# Fitting a minibinder to an Aeromonas HTH OST-type protein

This site asks for two kinds of chemistry at once. A strand edge offers backbone hydrogen bonds, while the neighboring helices mix nonpolar patches with charged side chains that are costly to bury unpaired. The target is an HTH OST-type domain-containing protein from Aeromonas, and the binder is a 71-residue miniprotein. All structures, and the effect of every substitution, are inferred from computation rather than measured.

Target sequence: MEHNRPDTAQSDLNDLKEQIALEYGRCLLQLQQFELMLKAALPTMKVSGFSDELVGNIERYRQFLVGKTLGHLVGQWSQRITLGDEQEIDDALHNRAYISISVGLEDGEWMSEKLKQLVELRNELVHHFLSRFTLNSEASCQEAISYLSTAASTIKSNRDTLQSLLIAFEESKKRLLEFINSPVGESLYFYGIIPGEPVENWENTTIIQQLKFAEYSLAKDGWVQLNEAIYSIGQRWPELSPKLYGCSSWREVIHCSQLFEVDKRLSPTGGVIWYRTRRT

Starting binder: DDDDELLDRARVRASLIVPPNDGDDDDDEDRRPTIVLDYTAAELRRLAGSGEDVDLEDIAAALLRKRDRRR

Backbone model:
């Protein structure tokens, strides 16, 4: 009983090869859809530059991404998901306002590693699939089908995770803009407070910044007279008052902040309060 | 479940830096204010309602309008 039914065995093998071709093609299309997703998302995650160049910077970045492959796009993702801080600021200072807006994850390296595995998967599919699976036996075809099923699941998992992150990024940007335009956002910007809440960080409040500016502007031998500071601040910013900060007086602001030293001195008209920033 | 916690850890940063330049006379000691906003999605849900879709340029314009209103 030799192989006198080679047509039946070959027909079964051909059916498996057709299934493999279909599932392989589906994986490649899903990877291409993922690339398009990254290309659309990356320009929405960060922009920086001088205020009159922002639109141009976004468009140049979009053009930079044209024609990039998954490996390059994952590299770009890894740079943008990291919320990096700081170092470009010194070189950006000119006589124009510099703006930086970004969205990402503080601990986003797990996502970057997940995406690197996806790049490896794409490279296996494109360059090594037929050397790994010869497709000349039912056993090899079944291994390829199992591999492609796992690959499709991996691609779907990555796509679902990326989609969830992008939804969160867009929602966060919407809320930030609403906050900026809200009364709460105005209070935080102009005064450094959230209305109805205790002061959490005095050095970021406007009242402390104004006391420090008055100290810088008016100090005599490293000390500034509180009454002169109050008058100066009042000329520049009449609405700024201790009551905005839950304090009944400027002396109470100085005391609660823990940021200043106070020296009560005698003068012909009575005791006079002087202050200065604490030395650390 | 875990996906909700992941979404809560999304973070938005926005900053505007005005250089201390020749627009002011004593610019090396009289620094212009810097706006720095840095919030998680969870923090923003407490602080603000939802809005409409926005571009990064919209956020930049809002920051510039706040700068222009400063005394």
């Amino acid at each position: 009983m030799e192989h006198n039914r080679p047509d039946t065995a070959q027909s079964d093998l051909n059916d498996l090869k057709e299934q493999i071709a279909l599932e392989y093609g589906r994986c490649l299309l899903q990877l291409q859809q993922f690339e398009l997703m990254l290309k659309a998302a990356l320009p929405t995650m960060k922009v920086s530059g001088f205020s009159d160049e922002l639109v141009g910077n976004i468009e140049r970045y979009r053009q930079f991404l044209v024609g990039k492959t998954l490996g390059h796009l994952v590299g770009q993702w890894s740079q943008r998901i990291t919320l990096g801080d700081e170092q470009e600021i010194d070189d950006a200072l000119h006589n124009r306002a510099y703006i930086s807006i970004s969205v990402g994850l503080e601990d986003g390296e797990w996502m970057s590693e997940k995406l690197k595995q996806l790049v490896e998967l794409r490279n296996e599919l494109v360059h090594h699939f037929l050397s790994r699976f010869t497709l000349n036996s039912e056993a090899s075809c079944q291994e390829a089908i199992s591999y492609l099923s796992t690959a499709a699941s991996t691609i779907k998992s990555n796509r679902d995770t990326l989609q969830s992150l992008l939804i969160a990024f867009e929602e966060s940007k919407k809320r930030l803009l609403e906050f900026i335009n809200s009364p709460v956002g105005e209070s935080l910007y102009f005064y450094g407070i959230i209305p109805g809440e205790p002061v959490e960080n005095w050095e970021n409040t406007t009242i402390i910044q104004q006391l420090k500016f008055a100290e810088y502007s008016l100090a005599k031998d490293g000390w500034v007279q509180l009454n002169e500071a109050i008058y100066s601040i009042g000329q520049r910013w009449p609405e700024l008052s201790p009551k905005l900060y839950g304090c009944s007086s400027w002396r109470e602001v100085i005391h609660c902040s823990q940021l200043f030293e106070v020296d009560k001195r005698l003068s012909p008209t009575g005791g006079v309060i002087w202050y200065r920033t604490r030395r650390t | 479940d875990d996906d909700d916690e992941l979404l809560d850890r999304a973070r938005v940063r926005a900053s505007l830096i005005v250089p201390p330049n020749d627009g002011d006379d004593d610019d090396d000691e009289d620094r212009r204010p810097t706006i720095v906003l840095d919030y998680t999605a969870a923090e923003l849900r407490r602080l603000a309602g939802s809005g409409e879709d926005v571009d990064l340029e919209d956020i930049a314009a809002a920051l510039l309008r706040k700068r222009d209103r400063r005394r």

In the starting model, the binder's first strand pairs with target residues Y98 to G104. Its second strand and all three helices touch the long target helix that runs through S164 to I180. Each trial modifies the incumbent, the best design so far.

## Trial 1: R9E+L44A+E57V

With R9E+L44A+E57V, predicted binding drops sharply. In the incumbent, binder R9 in the first helix forms a salt bridge with target D107, L44 in the second lies against target S172, R175 and L176, and E57 in the third meets target V55 and I58.

The variant has no reliable placement, so its contacts are unknown. Reversing a paired charge and trimming a leucine could both hurt, but no single substitution can be blamed. The starting design stays.

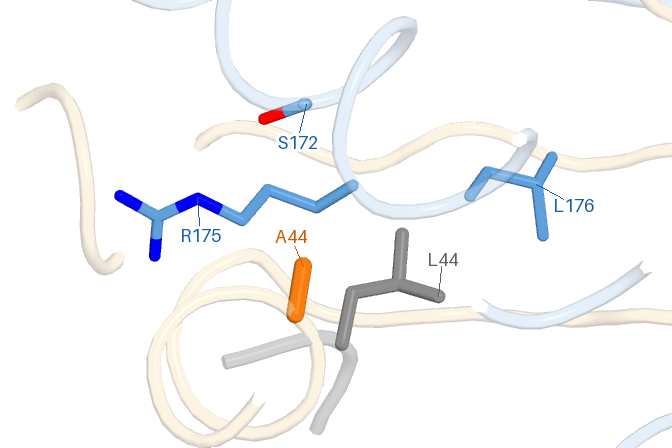
L44A beside target S172, R175 and L176, with the old side chain gray, the new one orange and target residues blue. Only one of the repeated predictions is pictured each time, with dashes for its possible hydrogen bonds; a bond that most other predictions lack is treated as absent in the text.

## Trial 2: L37E+L44R+A60G

The L37E+L44R+A60G variant's modelled grip is far looser than the incumbent's. Binder L37, on the second strand, normally covers target L176 and I180, next to the patch under binder L44. A60 in the binder's third helix touches target I99.

No dependable complex emerges. Two charges in place of leucines, plus a flexible glycine within a helix, offer several plausible causes that this trial cannot separate. None is kept.

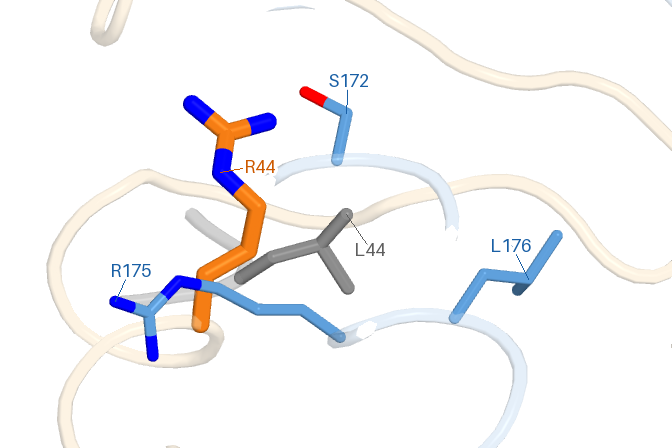
L44R with target S172, R175 and L176.

## Trial 3: A14V

According to the prediction, A14V makes the binder worse at holding the target. The alanine sits within the paired first strand, its methyl against target I101. Valine generally suits strands, so the loss may reflect limited room, though the variant's pose is too uncertain to show a clash. Alanine stays.

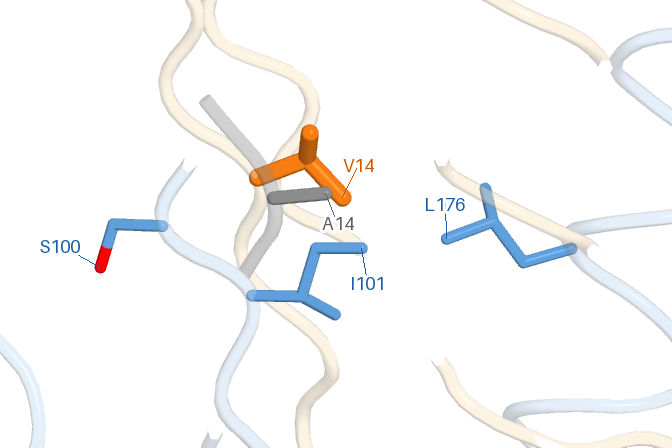
A14V with target S100, I101 and L176.

## Trial 4: L63F

L63F on the binder brings computed binding down relative to the incumbent. This third-helix leucine rests on target I180, whereas the phenylalanine variant cannot be placed with confidence. Both side chains are hydrophobic, which suggests that the ring's size or shape is the difficulty. Leucine is retained.

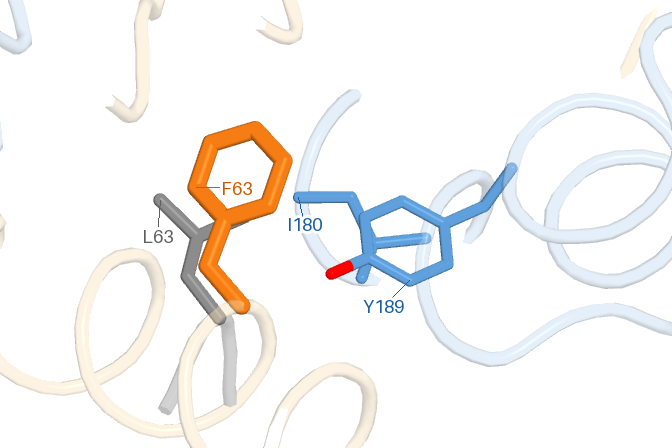
L63F with target I180 and Y189.

## Trial 5: S50W

S50W is predicted to be strongly unfavorable for binding. The serine, in the loop between the binder's second and third helices, only grazes target E171 and R175. Those slight contacts do not explain so large a loss, and the variant gives no trustworthy pose. An indole may simply crowd the loop. The incumbent stands.

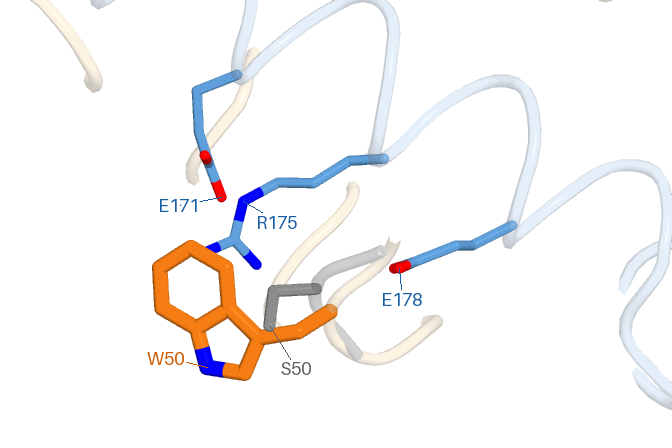
S50W with target E171, R175 and E178.

## Trial 6: R11S+I59F+R71I

Our model suggests that R11S+I59F+R71I hinders recognition of the target. On the binder's first strand, R11 contacts target L83, pairs its backbone with target G104 and forms a salt bridge with target E106. Binder I59, in the third helix, nestles among target I101, K173 and L176, while the terminal R71 only brushes target E239.

The new contacts are unresolved. Serine cannot make the salt bridge and phenylalanine might overfill the isoleucine's space, but neither effect is isolated. The set is discarded.

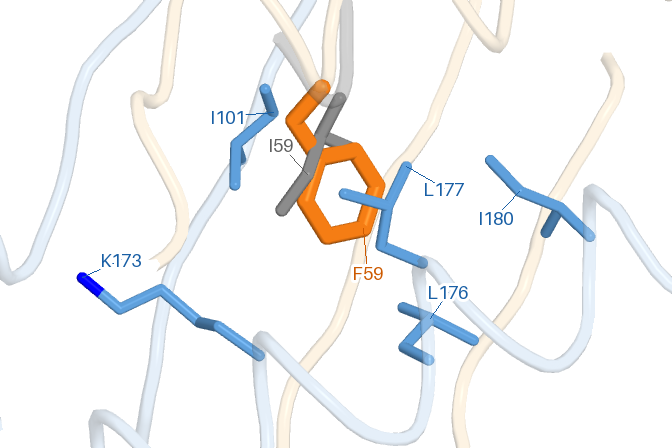
I59F with target I101, K173, L176, L177 and I180.

## Trial 7: V54E

With V54E, expected binding falls steeply. This loop valine, just ahead of the binder's third helix, lies against target K173, K174 and L177. Two lysines might seem to invite an acid, yet the variant finds no convincing pose. The valine probably uses their methylene stems and the leucine as one nonpolar surface, a poor home for a carboxylate. Valine stays.

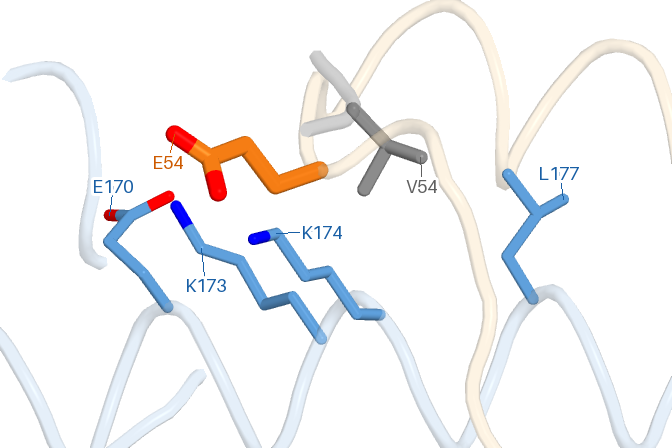
V54E with target E170, K173, K174 and L177.

## Trial 8: L7Y+A14Y+R67V

The L7Y+A14Y+R67V variant's predicted grip is looser than before. Binder L7, in the first helix, contacts target S164 and A168, binder A14 meets target I101, and binder R67, in the third helix, skims target Y189.

The variant's placement is uncertain. Crowding by tyrosine at position 14 would agree with A14V, but the other substitutions may contribute. All three are dropped.

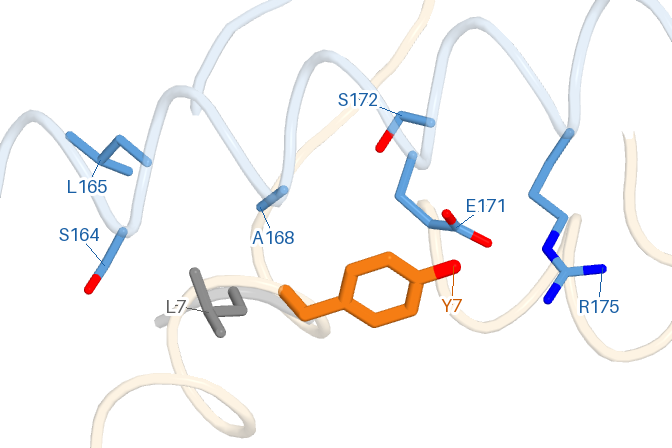
L7Y with target S164, L165, A168, E171, S172 and R175.

## Trial 9: D30M

The prediction has D30M making the binder worse at holding the target. This loop aspartate has no consistent target partner, and the methionine variant lacks a reliable pose, so contacts do not explain the result. The starting design remains the incumbent.

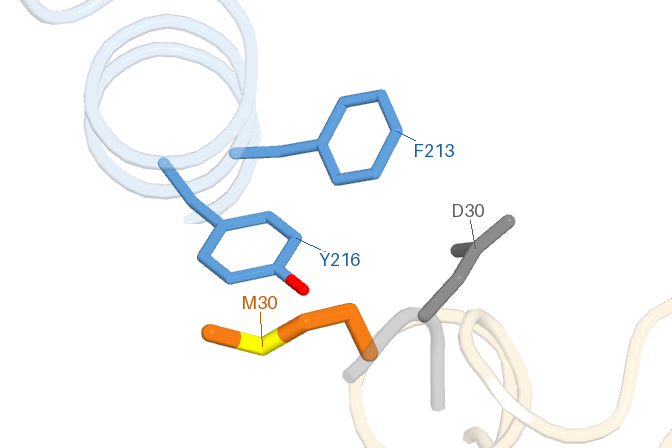
D30M, with the variant laid onto the earlier design's pose, near target F213 and Y216.

## Trial 10: L56V

L56V on the binder puts computed binding above the incumbent's. Near the start of the third helix, leucine contacts target T44, K46, V47 and I101. Valine keeps target V47 and I101, leaves the other two and picks up target I58, giving it an entirely aliphatic set of partners.

Elsewhere, binder L47, A48 and R70 gain contacts with target I194, R175 and Y189 respectively, while binder A14, E57 and L64 lose theirs with target I101, I58 and S51. The shorter side chain may let the helix seat more comfortably. L56V is carried forward.

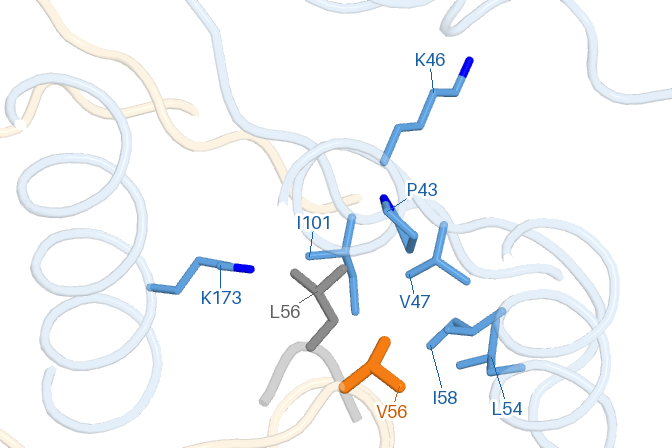
L56V with target residues including K46, V47, L54, I58 and I101.

## Trial 11: K66L

K66L is favorable for binding in the model. In the incumbent, this third-helix lysine leans on target I180 and Y189, and its starting salt bridge with target E186 is already absent. Leucine keeps both neighbors and adds target F190, plausibly covering this partly aromatic patch without the cost of desolvating a charge.

Binder Y39 also gains target L176, and binder L44 gains target F179, while binder R11 and R13 lose contacts with target E106. The incumbent becomes L56V+K66L.

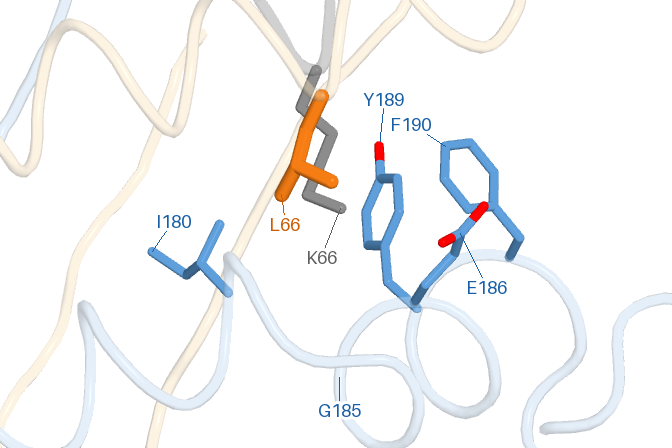
K66L with target I180, G185, E186, Y189 and F190.

## Trial 12: L47R

Our model suggests that L47R severely hinders recognition. The leucine, in the binder's second helix, sits against target F179, whereas arginine merely brushes target E178. Neighboring binder A48 loses both of those target residues, and new contacts from binder L64 to target S51 and I99 do not compensate. Uncovering the phenylalanine is a likely cost. Leucine stays.

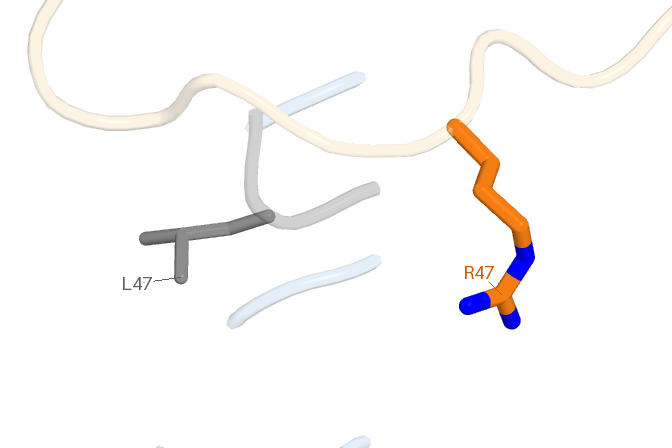
L47R, with the old binder laid onto the new pose and no target residue close enough to draw.

## Trial 13: A14S

With A14S, predicted binding goes far down. In this incumbent, alanine only lightly touches target S100, I101 and L176. Serine contacts target V103 and hydrogen-bonds to target S172, and the pose shifts. Binder L7 trades target A168 for W110, and binder A10 loses target F169.

A new hydrogen bond is evidently no guarantee of improvement. Together with the valine and tyrosine variants, this suggests that even a little extra bulk here can disturb the fit. Alanine is kept.

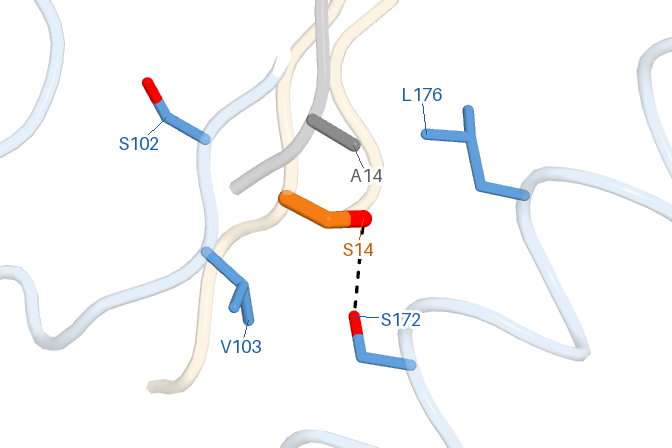
A14S, with the old binder laid onto the new pose, beside target S102, V103, S172 and L176.

## Trial 14: D3L+N21P+Y39E

The D3L+N21P+Y39E variant's modelled grip is tighter than the incumbent's. In the binder's first helix, D3 has no steady partner, but leucine reaches target D160 and T161. Binder loop residue N21 grazes target N95, whereas proline rests on target W237. On the second strand, Y39 gives up target L176, F179 and L188, and the glutamate forms a salt bridge with target R175.

The pose shifts too. Binder A14 now fits against target I101 and L176, and binder V18 meets target Y189, while the salt bridge from binder R11 to target E106 is lost. The gain cannot be assigned to one substitution, and all three are carried forward.

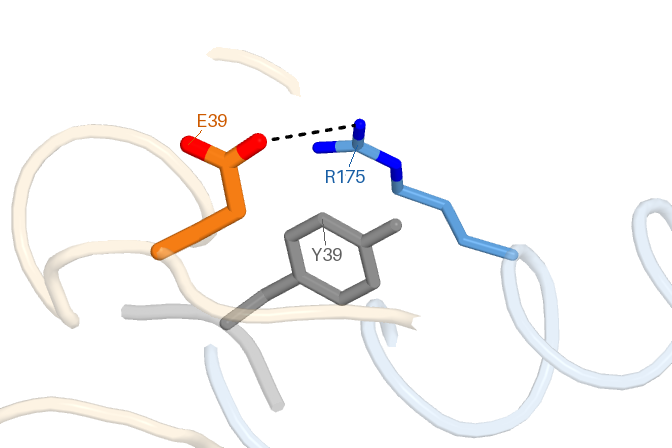
Y39E, with the old binder laid onto the new pose, beside target R175.

## What the target wants

The best design is D3L+N21P+Y39E+L56V+K66L. It is predicted to bind far better than the start, with a confidently modelled interface.

Final binder: DDLDELLDRARVRASLIVPPPDGDDDDDEDRRPTIVLDETAAELRRLAGSGEDVDVEDIAAALLRLRDRRR

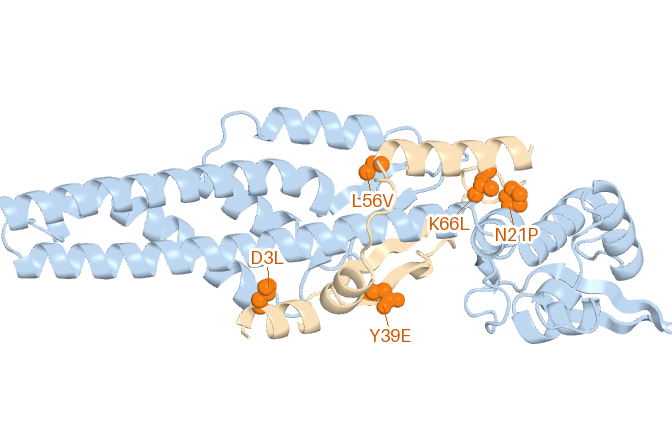
The whole final complex, with the target pale blue, the binder pale orange and side chains that differ from the start as orange spheres.

The predictions favor a binder whose R11, R13, S15 and I17 pair their backbones with target G104, S102, S100 and Y98, with a small alanine at binder position 14. Around that strand they favor aliphatic side chains of modest size: binder V54 against target K173, K174 and L177, V56 against target V47, L54 and I58, L63 against target I99 and I180, and L66 against target Y189. Binder L37, L44 and I59 also line the long target helix. Their individual value is less certain, as is that of binder L3, P21 and E39, because these positions change only in combinations.

The predictions argue against glutamate at binder position 54, arginine at 47, and aromatic rings at 50 or 63. They also favor keeping binder D30, for reasons the contacts leave open. Before pairing a charge with a nearby target lysine or glutamate, check whether the existing side chain covers nonpolar surface, since here the predictions generally prefer keeping that cover.